# Redesigning a minibinder for a bacterial Activator of Hsp90 ATPase 1 family protein

The target is a bacterial Activator of Hsp90 ATPase 1 family protein, or possibly one domain of it.

Target sequence: MKQIPSAPEIAIVSGDFEQFSPQELYDYFTQVDLLTQWWPKEAEIDLKVGGQYRMSWPENDWHLRGEYTALEPGVHLGFTWAWDHEPSNSLRKQVDIWFQPLFENGGRLAAHHGPFDTSENDQSSRQGIVEGWIHFGMRLAGLKDGNSE

Starting minibinder sequence: SPFPDAYRDEFMAEDFERALARVREALEAGDLERVEELYRRFLEYFARNYRSEAAREYLEELRRVAREYGLDFPEDFLQ

Modelled complex:
């Protein structure tokens, strides 16, 4: 995955996954047994619009929660984004992921993540989000290469 | 499926590069049936996913490369 140039208030990343169809990419975000292979260690999902989710990386003490805003299999996934360790008055984040078939084989995703304000702290958080997408996106891609071992 | 317009040109260029690489590989192998199949598949893919007048330039470039090898693909793919 790579960062796409964008305004400072939003982070945008995209990735081409030649071994995953658009539907498979969507399933790796929405099915607990697939999601936990590459992103969180643990997850709980109520897969409906307005349904809540939780994701956890216990080794880092990272706990993420939100609700689904869009569920279009293999096309569009939307959800809100809030870390348990952040103050309750933090700006609520939104993630939108669009999926597209690649030519002949595979899928592409583009993730929009924001908003971020222009403060130095929030721009540092934006960069951390981008780096997180790139890091875990490499893990997702590696699941079908045997490189994830 | 609508990607935001800001990325459409970059994704179209990447998809064209992917298609061109496969066309060149098939040409080097002398597999003209594969070349013809690749052009038909790319036309269908582009029409389905982009519907952009800008995409026409990429399709014409693929047609031009194919004509160098005696293949001709008719039609206006972006009506």
């Amino acid at each position: 995955m790579k960062q796409i140039p964008s305004a400072p208030e939003i982070a945008i990343v995209s990735g081409d996954f030649e071994q995953f169809s658009p539907q498979e990419l969507y399933d790796y975000f929405t099915q607990v047994d697939l999601l936990t292979q590459w992103w969180p260690k643990e997850a709980e999902i109520d897969l409906k619009v307005g349904g809540q989710y939780r994701m956890s990386w216990p080794e880092n003490d990272w706990h993420l929660r939100g609700e689904y805003t869009a569920l279009e299999p293999g096309v569009h996934l939307g959800f809100t984004w809030a870390w348990d360790h952040e103050p309750s008055n933090s700006l609520r984040k939104q993630v939108d992921i669009w999926f597209q078939p690649l030519f002949e084989n595979g899928g592409r995703l583009a993730a929009h993540h924001g908003p971020f304000d222009t403060s130095e702290n929030d721009q540092s958080s934006r960069q951390g989000i981008v780096e997180g997408w790139i890091h875990f996106g490499m893990r997702l891609a590696g699941l079908k290469d045997g490189n994830s071992e | 499926s609508p990607f935001p317009d800001a990325y459409r040109d970059e994704f179209m260029a990447e998809d064209f590069e992917r298609a061109l690489a496969r066309v060149r590989e098939a040409l080097e192998a002398g597999d003209l049936e594969r070349v013809e199949e690749l052009y038909r598949r790319f036309l269908e893919y582009f029409a389905r996913n982009y519907r952009s007048e800008a995409a026409r330039e990429y399709l014409e470039e693929l047609r031009r490369v194919a004509r160098e090898y005696g293949l001709d693909f008719p039609e206006d793919f972006l009506q």

Every structure and binding outcome here comes from a computed prediction rather than a measurement.

1. The first design makes four swaps in the binder: phenylalanine 3 to glutamine, tyrosine 7 to methionine, phenylalanine 42 to leucine and tyrosine 45 to leucine. On the target, the old rings meet the Trp98 area, the His112 area, Phe103 and the stretch from Gln100 to Phe103, respectively. This design is predicted to bind much worse, so the starting binder remains the parent sequence. No reliable bound arrangement emerges. Removing so much aromatic surface is a plausible cause, but no single swap can be blamed.

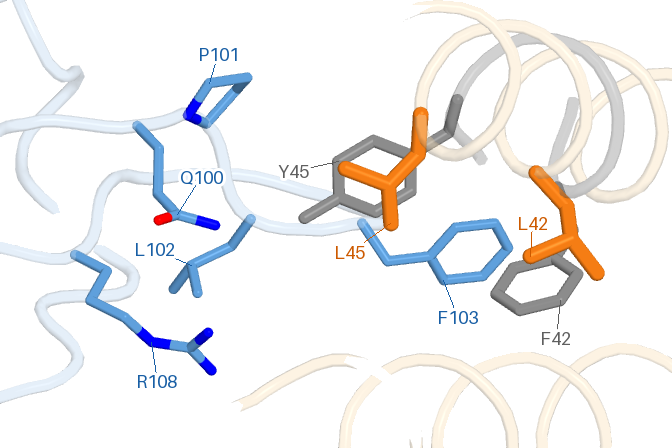
Tyrosine 45 to leucine and phenylalanine 42 to leucine, with old side chains in gray, new ones in orange, and target residues Gln100 to Phe103 and Arg108 in blue. Each close-up shows one of several predicted models, with close polar atoms joined by dashes; the discussion ignores those that don't recur across predictions.

2. Next comes tyrosine 50 to phenylalanine, in a binder loop where the tyrosine hydrogen bonds to the target's Gln100 and Arg108. The design is predicted to bind worse and is dropped. Phe50 only grazes Gln100, and the binder's Tyr45 also loses its hydrogen bond to that residue. The swap removes just a hydroxyl, so that group's polar contacts probably matter at position 50.

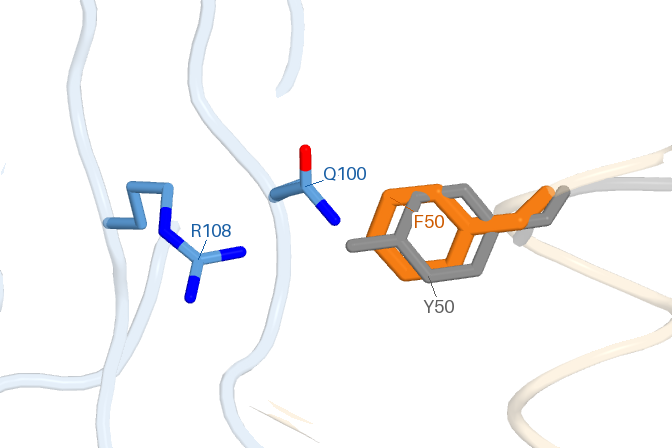
Tyrosine 50 to phenylalanine, beside the target's Gln100 and Arg108.

3. This design pairs the same swap, tyrosine 50 to phenylalanine, with phenylalanine 42 to tyrosine. Phe42 sits in the binder's second helix, against the target's Phe103. The pair is predicted to bind much worse than the parent sequence, which stays. The binder cannot be placed with confidence. Since the loop swap alone costs less, Tyr42 appears to add harm, perhaps because its hydroxyl fits poorly in the greasy space around Phe103.

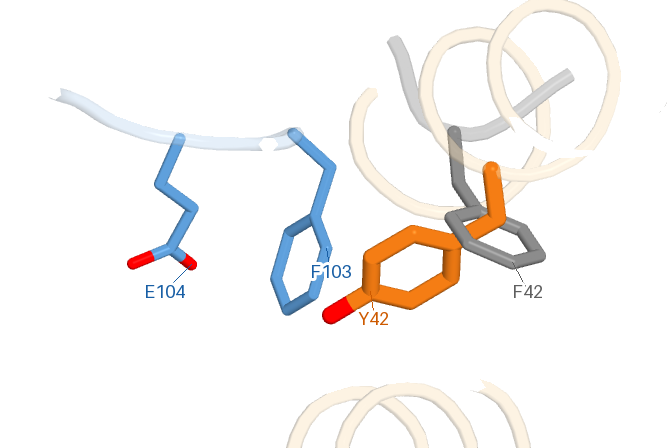
Phenylalanine 42 to tyrosine, near the target's Phe103 and Glu104.

4. The binder's second helix takes two swaps, arginine 41 to lysine and tyrosine 45 to phenylalanine. Arg41 touches the target's Phe103 and forms a salt bridge with Glu104. Tyr45 lies along target residues Pro101 to Phe103, hydrogen bonding to Gln100 and the Pro101 backbone. The result is predicted to bind better and becomes the parent sequence. Lys41 keeps the old contacts and also rests against Glu104, while Phe45 keeps the nonpolar contacts without the hydrogen bonds. The binder's Asp15 gains a hydrogen bond to the Phe103 backbone. The hydroxyl at 45 seems dispensable, though either swap could explain the gain.

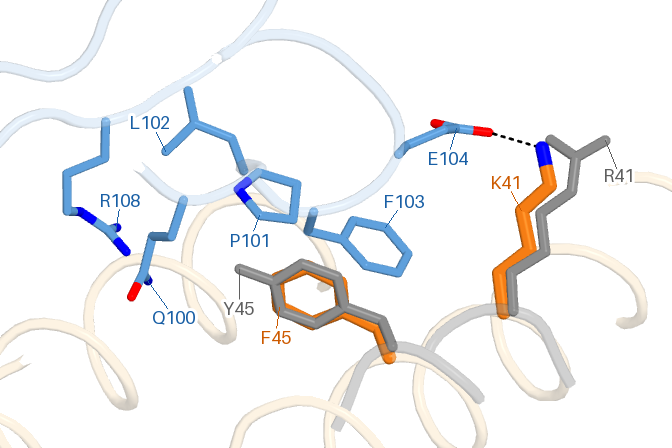
Tyrosine 45 to phenylalanine and arginine 41 to lysine, with target residues Gln100 to Glu104 and Arg108.

5. In the binder's first helix, the swap is arginine 22 to methionine. The arginine lies against the target's Glu104, forms a salt bridge with it, and hydrogen bonds to Asn105 and the Phe103 backbone. With methionine, the design is predicted to bind worse, so arginine stays. Met22 touches Phe103 and Glu104 but makes none of the polar links, and the binder's Asp15 loses its bond to the target backbone. Length alone seems insufficient beside this polar part of the target loop.

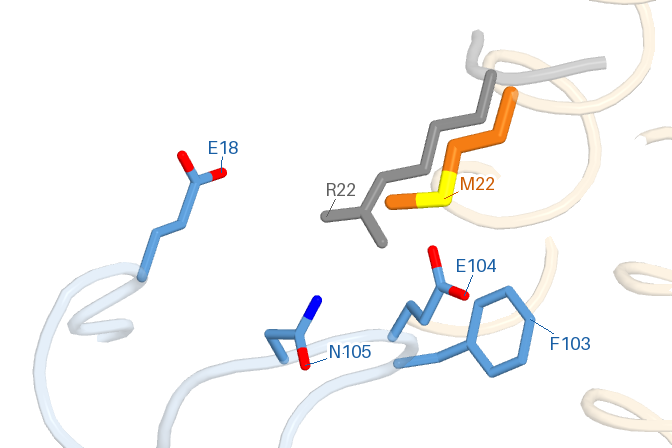
Arginine 22 to methionine, among the target's Glu18, Phe103, Glu104 and Asn105.

6. Here arginine 22 to glutamate comes with arginine 34 to lysine, in the binder's second helix. Both arginines form salt bridges with the target's Glu104. The design is predicted to bind worse, and neither swap is kept. Glu22 puts a negative charge against Glu104, and Lys34 makes no lasting target contact. Repulsion and lost salt bridges probably both contribute, but their shares cannot be separated.

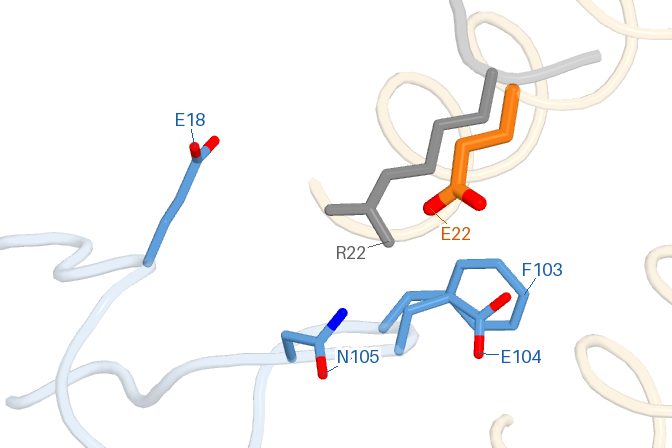
Arginine 22 to glutamate, with the target's Glu18, Phe103, Glu104 and Asn105.

7. Tyrosine 7 to glutamate alters the start of the binder's first helix. The tyrosine touches the target's Ile4, Ile12, Ala110 and His112, and hydrogen bonds to the histidine. This version is predicted to bind better and takes over as the parent sequence. Glu7 keeps the Ile4 contact and the His112 hydrogen bond, while the binder's Pro4 eases away from His112. A carboxylate may be a better partner for the histidine, but the contacts do not clearly explain the gain.

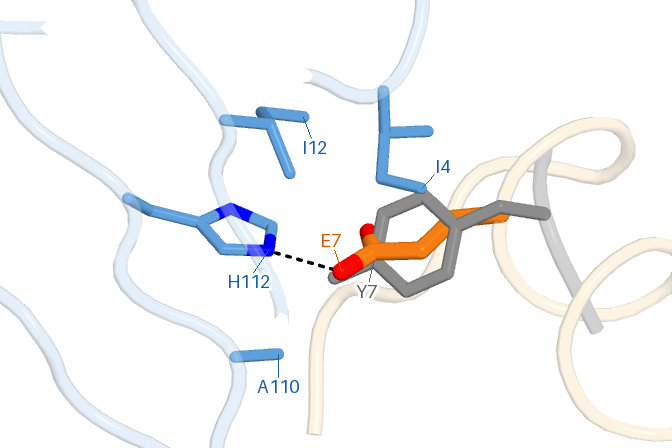
Tyrosine 7 to glutamate, facing the target's Ile4, Ile12, Ala110 and His112.

8. Arginine 56 to glutamate reverses a charge in the binder's third helix, at a position with no consistent target contact. The design is predicted to bind about as well as the parent sequence, which is retained. Glu56 does not engage the target either, which probably explains why its charge matters so little.

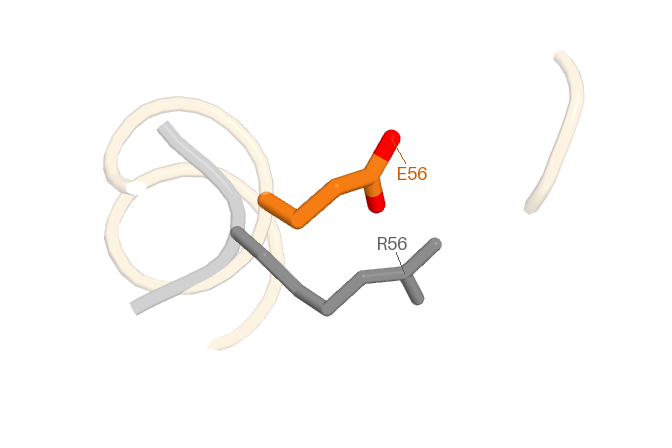
Arginine 56 to glutamate, with no target residue near enough to show.

9. Back in the first helix, the swap is aspartate 15 to isoleucine. The aspartate forms a salt bridge with the target's Arg108 and a hydrogen bond to the Phe103 backbone. This single swap is predicted to make the design bind much worse, and it is discarded. Ile15 leans on the target's Leu102 and Phe103 instead. Farther along, the binder's Glu7 and Glu10 lose their polar links to the target's His112 and Lys2. Asp15 probably holds the helix in position in a way that nonpolar contact cannot replace.

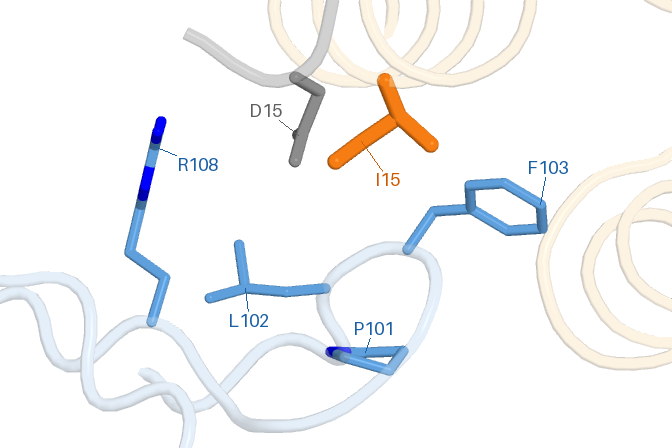
Aspartate 15 to isoleucine, near the target's Pro101, Leu102, Phe103 and Arg108.

10. This design combines phenylalanine 3 to methionine, phenylalanine 11 to tyrosine, arginine 18 to leucine and lysine 41 to glycine. Phe3 touches the target's Trp98 and Ala110, and Phe11 its Ser14, Arg108 and Ala110. Arg18 forms salt bridges with the target's Asp16 and Glu18, as Lys41 does with Glu104. The combination is predicted to bind much worse and goes no further. Met3 moves to the target's Gln100, Tyr11 loses Ala110, and Leu18 and Gly41 only skim Phe103. Lost charge pairing and a helix-loosening glycine are plausible causes, though no swap is isolated.

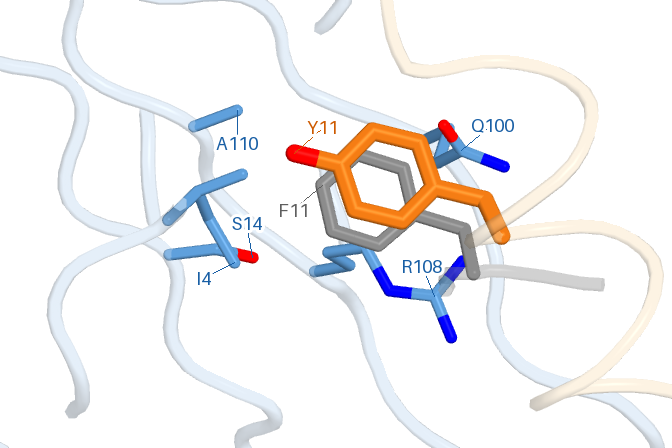
Phenylalanine 11 to tyrosine, with the target's Ile4, Ser14, Gln100, Arg108 and Ala110.

11. Arginine 22 to serine shortens the binder side chain that reaches the target's Phe103, Glu104 and Asn105. The serine version is predicted to bind worse, leaving the parent sequence unchanged. Ser22 scarcely reaches Glu104. Taken with the methionine and glutamate designs, this suggests the position needs both reach and a positive, hydrogen-bonding tip.

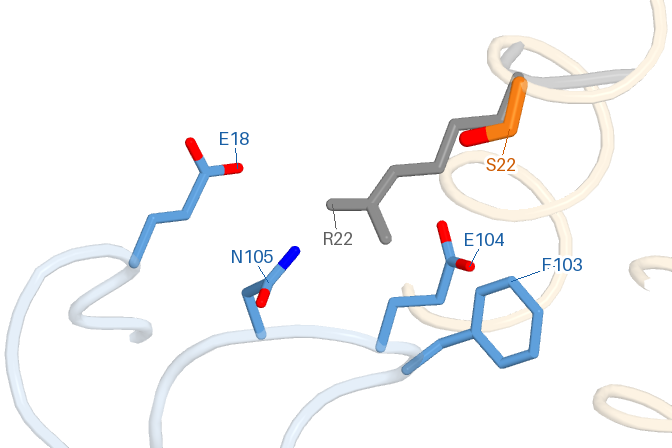
Arginine 22 to serine, near the target's Glu18, Phe103, Glu104 and Asn105.

12. Phenylalanine 11 to methionine replaces a ring in the binder's first helix that lies over the target's Ser14, Arg108 and Ala110. The design is predicted to bind worse, so Phe11 remains. Met11 holds on to Arg108 alone. A broad, flat ring probably covers these neighboring strands better than a thin, flexible chain does.

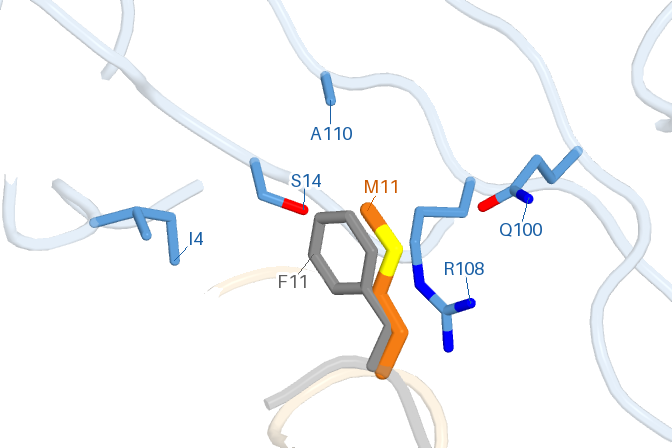
Phenylalanine 11 to methionine, with target residues including Ser14, Arg108 and Ala110.

13. The next swaps are glutamate 14 to serine in the binder's first helix and alanine 66 to leucine in its third. Glu14 forms salt bridges with the target's Lys2 and Arg108 but sits near its negative Asp16, while Ala66 makes no regular target contact. Predicted to bind better, this design becomes the parent sequence. The new serine hydrogen bonds to Asp16, and Leu66 stays off the interface. Trading repulsion for a hydrogen bond may outweigh the lost salt bridges, although an indirect effect of Leu66 is possible.

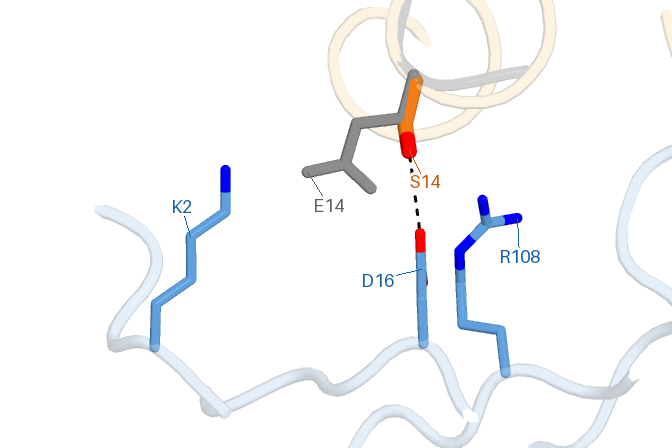
Glutamate 14 to serine, among the target's Lys2, Asp16 and Arg108.

14. Phenylalanine 3 to tryptophan and alanine 19 to leucine enlarge two binder side chains. Phe3, in the opening loop, touches the target's Trp98, Gln100 and Ala110, and Ala19, in the first helix, meets its Phe103. The design is predicted to bind worse and is set aside. Both new residues keep those partners, and Trp3 adds a hydrogen bond to Gln100, but the binder's Arg22 loses its bond to the target's Asn105. Extra bulk may disturb the fit, though the contacts offer no clear explanation.

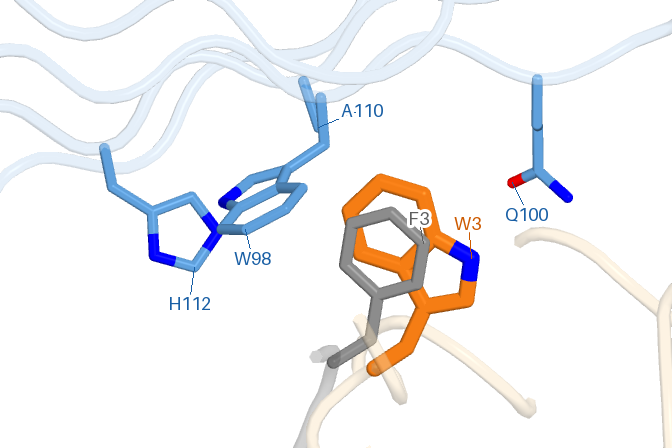
Phenylalanine 3 to tryptophan, beside the target's Trp98, Gln100, Ala110 and His112.

15. Proline 4 to threonine, in the binder's opening loop, joins three swaps in the third helix: serine 52 to arginine, glutamate 60 to glutamine and leucine 62 to phenylalanine. Pro4 just brushes the target's His112, and the others have no stable contact with the target. The design is predicted to bind better, and all four swaps enter the parent sequence. Thr4 lightly touches the target's Ile12, the other three remain off the interface, and the binder's Asp15 settles against the target's Phe103. These small shifts do not explain the gain, which might come from the binder's own shape or charge.

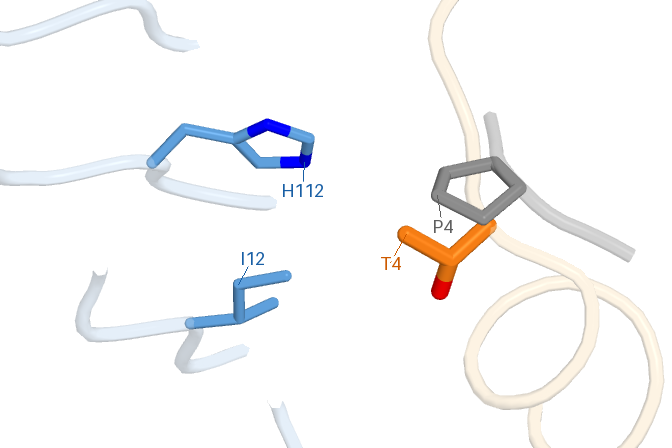
Proline 4 to threonine, near the target's Ile12 and His112.

16. Alanine 19 to tyrosine and phenylalanine 42 to glutamine change two binder positions around the target's Phe103, which Ala19 rests against and Phe42 now only grazes. This pair is predicted to bind worse and is not kept. Both new side chains contact Phe103, while the binder's Phe11 loses the target's Ile4 and its Arg22 loses a salt bridge to the target's Glu18. Bulk at 19 or polarity at 42 may be responsible, as either would fit the earlier designs.

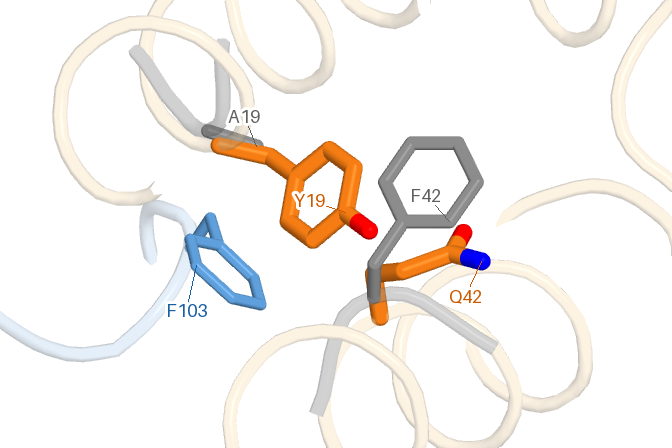
Alanine 19 to tyrosine and phenylalanine 42 to glutamine, around the target's Phe103.

The best overall is design 15, which also carries the swaps from designs 4, 7 and 13. It is predicted to bind much better than the starting binder, and its interface is modelled with confidence.

Final sequence: SPFTDAERDEFMASDFERALARVREALEAGDLERVEELYRKFLEFFARNYRREAAREYLQEFRRVLREYGLDFPEDFLQ

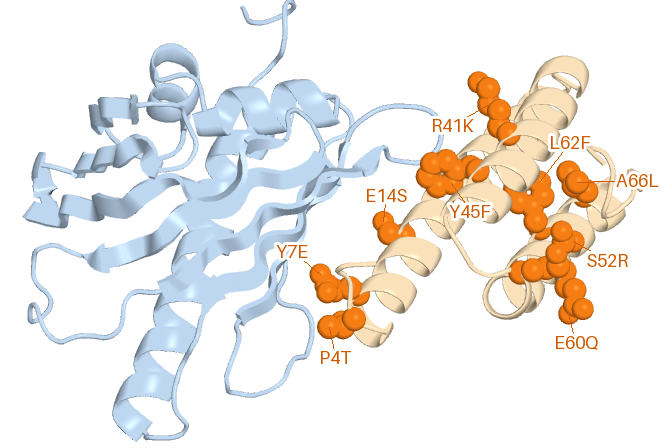
The whole final complex, with the target in pale blue, the binder in pale orange and the side chains that differ from the start as orange spheres.

The predictions favor a binder that surrounds the target's Phe103 with nonpolar side chains: a small Ala19, along with Leu38, Phe45 and the nearby Phe42. Around that patch they favor long, positive side chains. The binder's Arg22, Arg34 and Lys41 pair with the target's Glu104, and Arg18 and Arg22 pair with the target's Glu18. Binder position 15 favors aspartate, which links the target's Arg108 and Phe103 backbone.

Over the target's strands, the favored binder residues are phenylalanines at 3 and 11, a glutamate at 7 that hydrogen bonds to the target's His112, and probably a small polar residue at 14, opposite the target's Asp16. Position 50 does better as tyrosine than as phenylalanine.

The clearest things to avoid in the binder are a greasy replacement for Asp15, the loss of Arg22 and the loss of the ring at 11. With less certainty, because the swaps come in groups, the predictions also disfavor bulk at 19, polar groups at 42 and removing several aromatic or positive interface residues at once.